Student: What is the target?

Tutor: Ac120, from an unclassified Alphabaculovirus, possibly just one domain of it.

Student: The target sequence is MNRSVERKEAVYLAQTFEAIGYISRAIECYTMAINFSSDANHNDIEMYKQKILDLRAKKMGESKKQQRNLNSFVLIR

The starting binder, a nanobody, is QVQLVESGGGLVQAGGSLRLSCAASGFIPNINLEGWYRQAPGKEREFVAAIIFSIRRAYYADSVKGRFTISRDNAKNTVYLQMNSLKPEDTAVYYCAVFARGSGGSFEGYYYWGQGTQVTVSS

The predicted pose of the binder on its target:
Amino acid sequence: MNRSVERKEAVYLAQTFEAIGYISRAIECYTMAINFSSDANHNDIEMYKQKILDLRAKKMGESKKQQRNLNSFVLIR
Amino acid sequence: QVQLVESGGGLVQAGGSLRLSCAASGFIPNINLEGWYRQAPGKEREFVAAIIFSIRRAYYADSVKGRFTISRDNAKNTVYLQMNSLKPEDTAVYYCAVFARGSGGSFEGYYYWGQGTQVTVSS
């Protein structure tokens, strides 16, 4: 079954939740992106896993340092 | 180049209301998020409210839930922030923001920011 559309939408949703500081929701969305992936997406799966690790580390740091405003570091073209 | 222009800021007494508007000067394709951030003097910019387009849902910072409402008028290509029960701690410059995704297989996103509109809430 081709889950490519669902995978891509989960990634965009994850990026969007990151931008508004909803870290746990972003992690959920990257996890969904992995679940929609196949063996052909191995490099993408590695990237999603790394994103989840980074977000978990960020969430732990925010618990220690109070919520910081997100000034997202998304590229502005 | 597309520009975001905020309006509707001003001075209001605590308990009062204001409605902010954000109009885009042109078409922005592939919007993921359209919303509002704010920055008070000496503080970092913080999220206020946004609409996530793919799921058609609004999200709010805890500090404004129940008091602020974000909405969009598609015909006018304008997003609004209705701010009720305003408090002095809501005093800030409010920025309209749009996060749009890149085309194709790129995961690059594009942020558009307005210049900001001042909201001052006096006690």

Where is the site?

Tutor: On a mostly helical stretch from the target's Lys8 to Arg25. Numbering runs sequentially along each chain, without an antibody scheme. Every structure and binding effect here comes from a model, and none is an experimental finding. We call the best design so far the template, and every swap is in the binder.

Student: The starting design has no reliable pose, so its contacts are unknown. Does S54G, in CDR2, leave binding unchanged?

Tutor: No, predicted binding goes down. The pose stays uncertain, so contacts cannot say why.

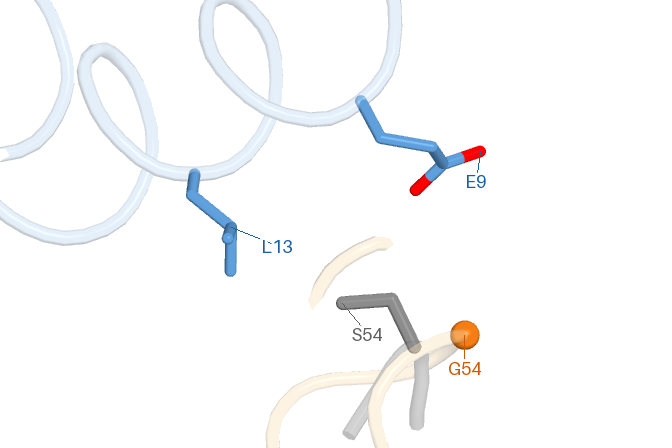
S54G near the target's Glu9 and Leu13, with old side chains gray, new ones orange and target residues blue. The close-ups each come from a single predicted structure, whose polar contacts are dashed; a bond that most other predictions lack is treated as absent in the text.

Student: What does R101K, in CDR3, do to the strength of the complex?

Tutor: Nothing notable is predicted. Lysine keeps the positive charge, and the binder remains unsettled.

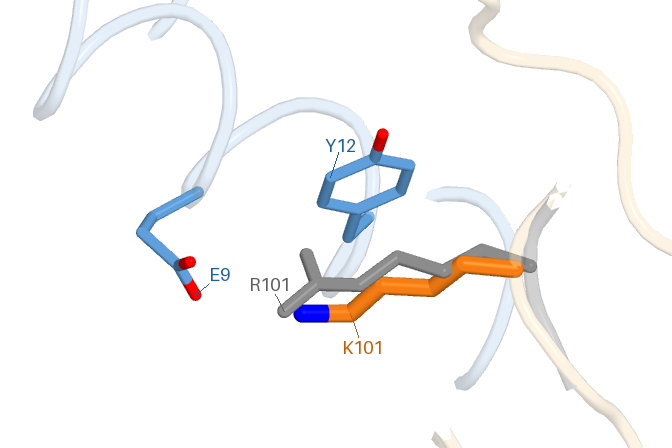
R101K near the target's Glu9 and Tyr12.

Student: Does a variant with S54R and R101N bind more tightly than the template?

Tutor: No, modelled binding is essentially unchanged. Moving a positive charge from CDR3 to CDR2 yields no dependable pose.

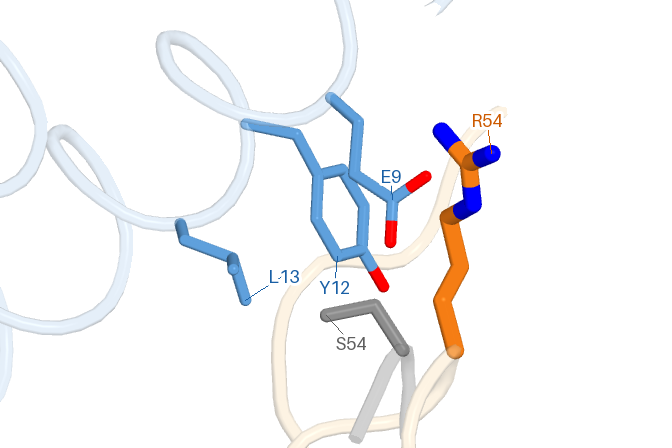
S54R near the target's Glu9, Tyr12 and Leu13.

Student: Which way does binding move with I55P, in CDR2, plus R101K?

Tutor: Neither way, by prediction. Proline restricts the backbone, but the placement stays uncertain.

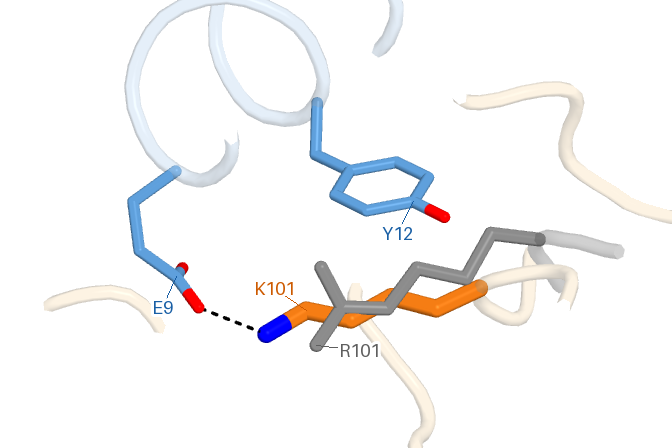
R101K beside the target's Glu9 and Tyr12.

Student: Do L33D, I55L and F107Y, one in each CDR, enhance affinity?

Tutor: No, predicted affinity is diminished. Aspartate puts a charge in place of a hydrophobic side chain, but without a trustworthy pose or separate swaps, the cause is open.

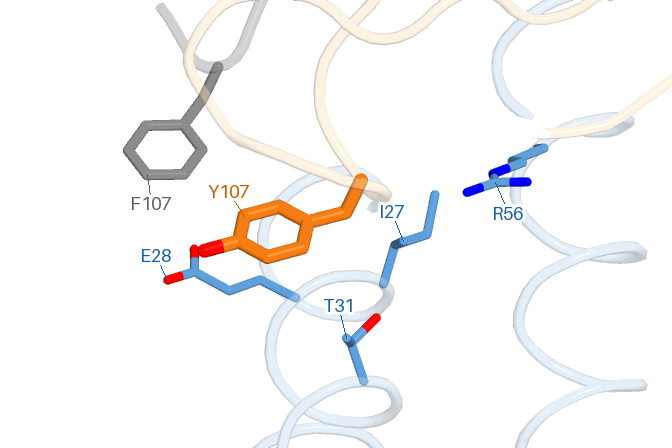
F107Y near the target's Ile27, Glu28, Thr31 and Arg56, with the old binder overlaid.

Student: Does Y59Q, in CDR2, leave binding unchanged?

Tutor: No, computed binding goes down. The aromatic ring may be useful, though no reliable contacts show how.

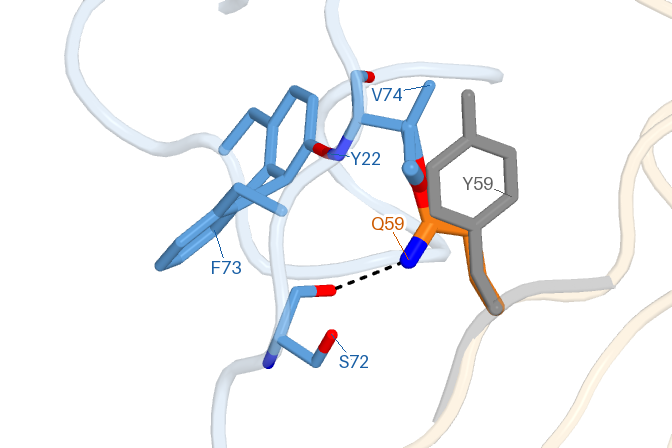
Y59Q near the target's Tyr22, Ser72, Phe73 and Val74, with the old binder overlaid.

Student: What does Y59R, with R101Q and G102A in CDR3, do to the complex?

Tutor: It weakens it in the model, again with no clear pose. Tyr59 is lost here too, but any of the swaps could contribute.

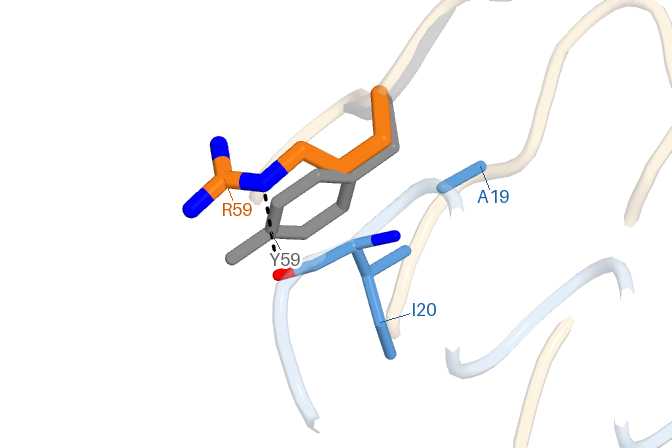
Y59R near the target's Ala19 and Ile20, with the old binder overlaid.

Student: With I52F and S54L in CDR2 and Y111I in CDR3, is binding tighter?

Tutor: No, it is predicted to be weaker. Added hydrophobic bulk in CDR2 brings no definite pose, and the loss is unexplained.

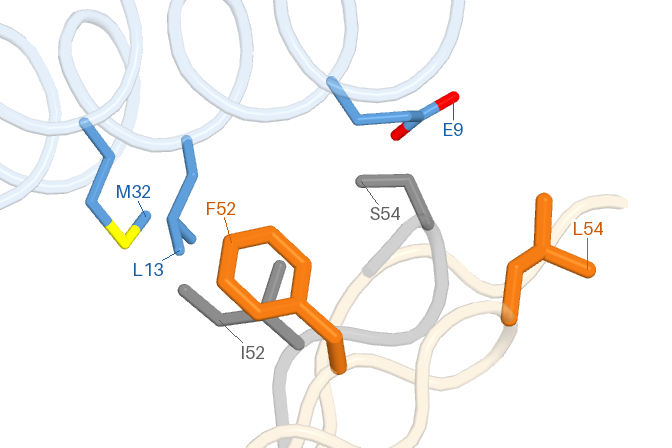
I52F and S54L near the target's Glu9, Leu13 and Met32, with the old binder overlaid.

Student: Which way does binding move with Y111F alone?

Tutor: There is no predicted shift. Phe111, lacking the hydroxyl, does rest against the target's Ala19, but the starting design remains the template.

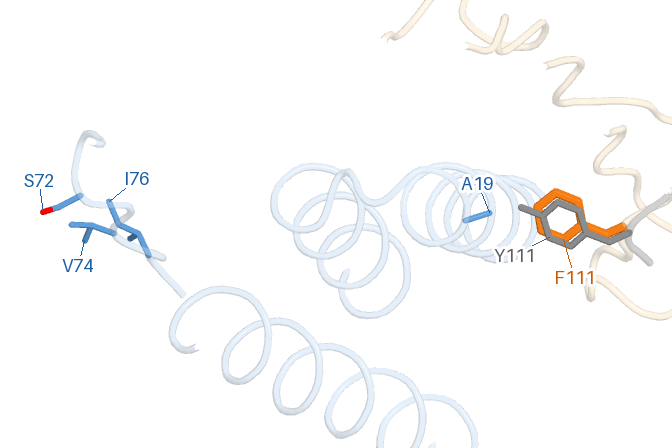
Y111F near the target's Ala19, Ser72, Val74 and Ile76.

Student: Do F107T and G109V, both in CDR3 and with no known contacts, enhance affinity?

Tutor: Yes, predicted affinity is enhanced, and this becomes the template. Thr107 packs against the target's Val11 and makes a backbone hydrogen bond to Gln15, which Val109 just grazes. A compact residue at 107 may let the loop approach the helix, while valine may stiffen it. Their shares cannot be separated.

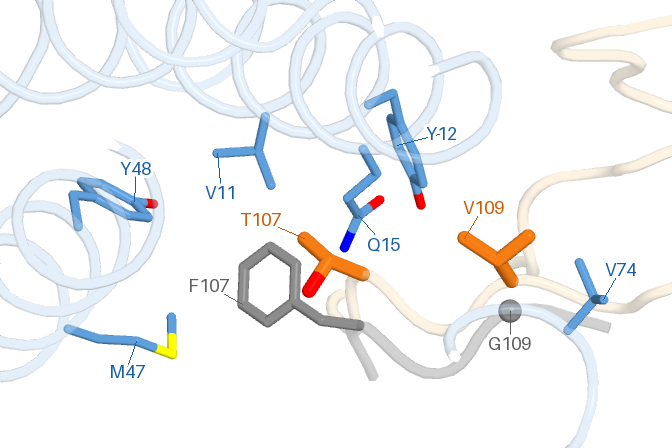
F107T and G109V with target residues including Val11, Tyr12 and Gln15.

Student: Next come A50E and T107N. Ala50, in CDR2, brushes the target's Ile20, and Thr107 holds Val11 and Gln15. Is binding unchanged?

Tutor: Yes, about unchanged in the model, though the pose differs. Glu50 lies against the target's Phe17 and forms a salt bridge with Arg25, while Asn107 has no lasting contact. Gain and loss may cancel. Neither swap is kept.

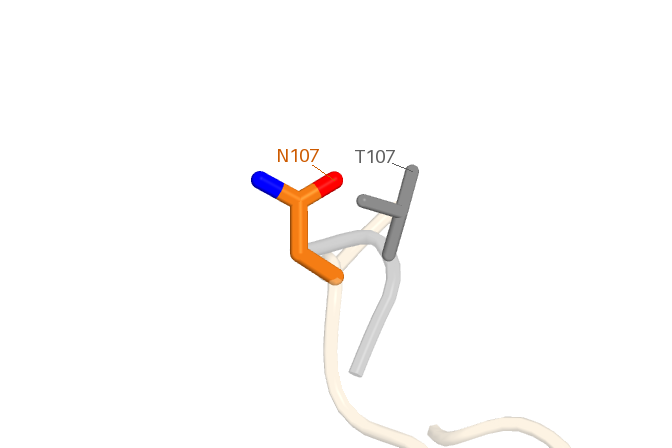
T107N with the old binder overlaid and no target residue close enough to draw.

Student: Val109 only skims the target's Gln15. What does V109I do to the complex?

Tutor: It strengthens it, by prediction, and joins the template. Ile109 packs against both Tyr12 and Gln15 of the target. Its extra carbon probably reaches surface that valine leaves uncovered.

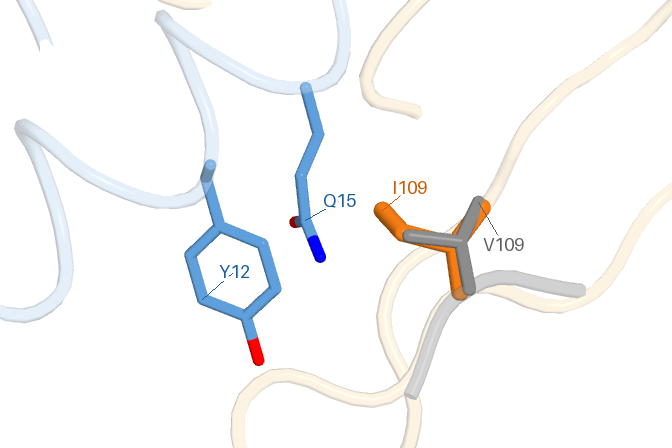
V109I with the target's Tyr12 and Gln15.

Student: Now S54V, Y59R and T107R. Ser54 lightly touches the target's Glu9 and Leu13, and Tyr59 covers Phe17, Ile20 and Tyr22. Thr107 sits against Lys8, Val11 and Tyr12, with its backbone bond to Gln15. Does this variant bind more tightly?

Tutor: No, modelled binding is far weaker, and the pose becomes unreliable. Arginine plausibly suits neither the hydrophobic patch under Tyr59 nor the spot beside positively charged Lys8, but no swap is isolated.

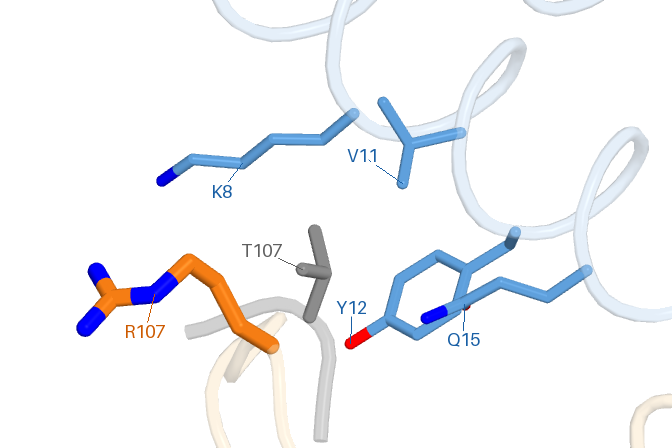
T107R overlaid on the template's pose, with the target's Lys8, Val11, Tyr12 and Gln15.

Student: Phe99, in CDR3, rests on the target's Ala19. Which way does binding move with F99Y?

Tutor: Sharply downward, in the prediction. Tyr99 still meets Ala19, but the target's Lys8 loses both its backbone hydrogen bond from the binder's Gly105 and its packing with Thr107. Accommodating the hydroxyl may displace the rest of the loop.

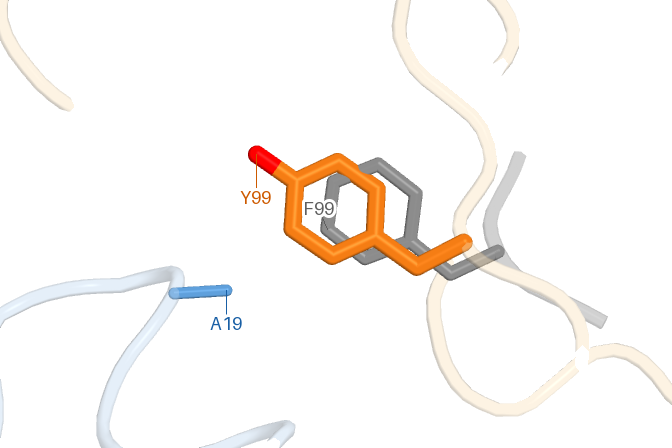
F99Y with the target's Ala19.

Student: Consider I52W, R101Y and G105Y. Ile52 packs against the target's Thr16 and Phe17, Arg101 pairs with Glu9 and leans on Tyr12, and Gly105 bonds to Lys8. Is affinity enhanced?

Tutor: No, predicted affinity is greatly diminished, with no dependable pose left. Large rings may crowd the interface, and tyrosine cannot form the salt bridge. Which matters most is unresolved.

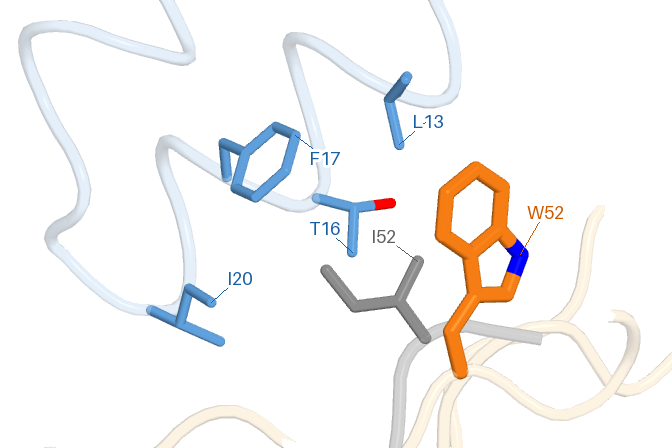
I52W overlaid on the template's pose, with the target's Leu13, Thr16, Phe17 and Ile20.

Student: Leu33 touches the target's Thr16, Phe99 touches Ala19, and Thr107 spans Lys8 to Gln15. Do L33Y, F99L and T107G leave binding unchanged?

Tutor: No, computed binding drops steeply and the placement turns uncertain. Glycine has no side chain to pack, leucine lacks the flat ring, and tyrosine may be too large at 33. Any could be responsible.

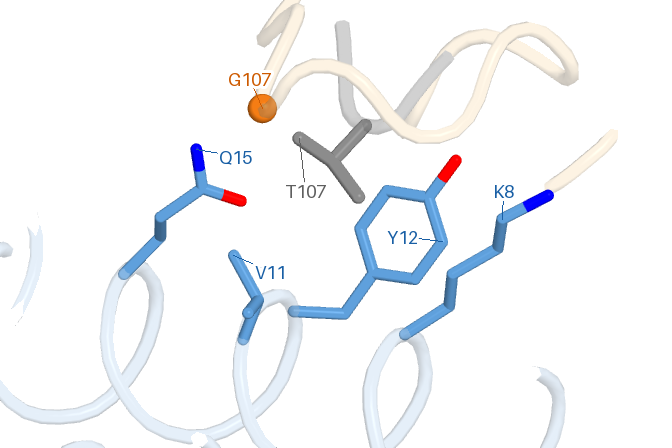
T107G overlaid on the template's pose, with the target's Lys8, Val11, Tyr12 and Gln15.

Student: Asn32, in CDR1, hydrogen-bonds to the target's Thr16. Phe53, in CDR2, has no steady contact, and Glu108, in CDR3, grazes Tyr12. What do N32L, F53L and E108T do to the complex?

Tutor: They strengthen it greatly in the model, and all enter the template. Leu32 packs against the target's Tyr12, and the binder's Gly102 gains a backbone hydrogen bond to that residue. Leu53 stays clear of the target, and Thr108 still only brushes Tyr12. Enclosing that ring may be worth more than the lost bond to Thr16, though the credit belongs to the set.

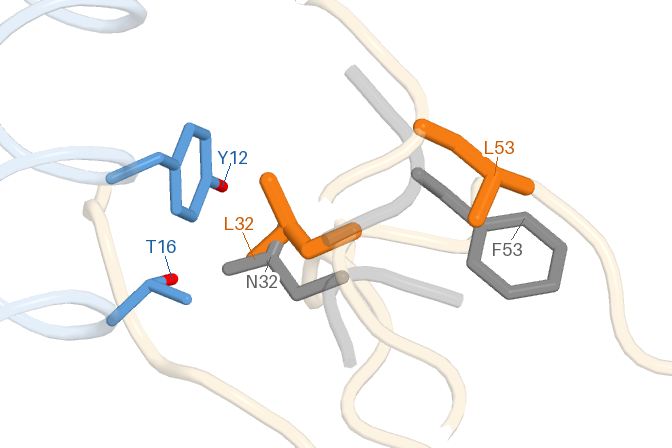
N32L and F53L with the target's Tyr12 and Thr16.

Student: Arg101 has its salt bridge with the target's Glu9 and packs against Tyr12. Does the R101S variant bind more tightly?

Tutor: No, predicted binding is far weaker, and no reliable pose survives. Serine is short and uncharged, so it probably loses both interactions. The earlier swaps to lysine and asparagine made little difference, perhaps because that template had no settled interface to lose.

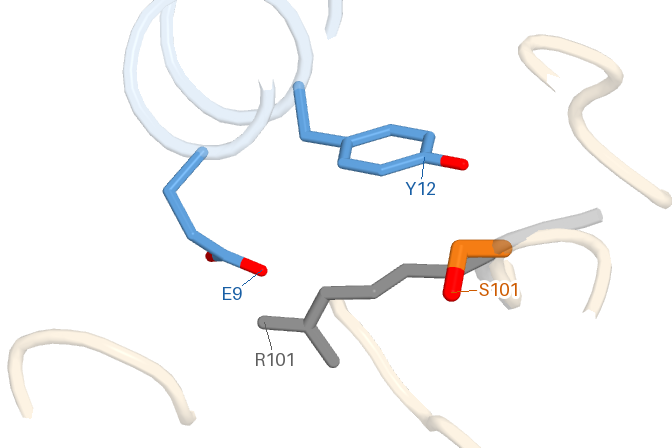
R101S overlaid on the template's pose, with the target's Glu9 and Tyr12.

Student: Which design is best overall?

Tutor: The one carrying N32L, F53L, F107T, E108T and G109I, reached through valine. It has a confidently modelled interface and is predicted to bind far better than the start.

Its sequence is QVQLVESGGGLVQAGGSLRLSCAASGFIPNILLEGWYRQAPGKEREFVAAIILSIRRAYYADSVKGRFTISRDNAKNTVYLQMNSLKPEDTAVYYCAVFARGSGGSTTIYYYWGQGTQVTVSS

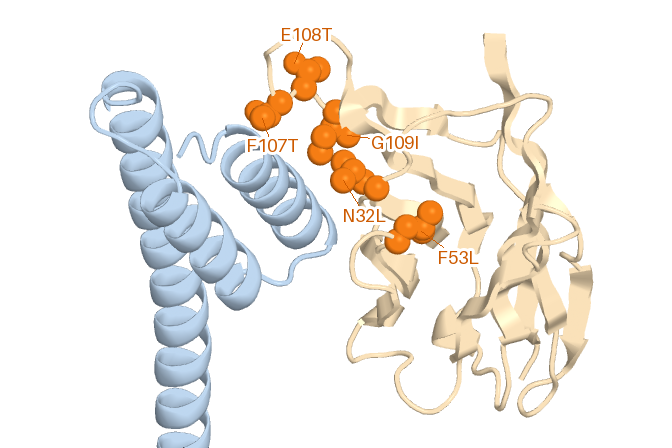
The final complex, with the target pale blue, the binder pale orange and side chains that differ from the start as orange spheres.

Student: So what does this target want from a binder?

Tutor: The predictions favor surrounding the target's Tyr12, with aliphatic Leu32 and Ile109, the long side chain of Arg101, and backbone hydrogen bonds from Gly102 and Ser106. Arg101 also supplies a positive charge for the target's Glu9. Compact Thr107 fits against Lys8, Val11 and Tyr12 and bonds through backbone to Gln15, while Gly105 bonds to Lys8.

Further along, they favor hydrophobic cover: the binder's Leu33 and Ile52 on Thr16, Phe99 on Ala19, and aromatic Tyr59 across Phe17, Ile20 and Tyr22. The framework contributes too, with Phe47 on Ile20, Tyr37 bonding to Ala19's backbone, and Tyr60 making a backbone bond to Tyr22. The binder's Arg57 sits near the like-charged Arg25, an untested possible liability.

The predictions disfavor a hydroxyl on the ring at 99, serine at 101 and glutamine at 59. Less certainly, since these came in combinations, they argue against large rings at 33, 52 and 105, arginine at 59, and arginine or glycine at 107.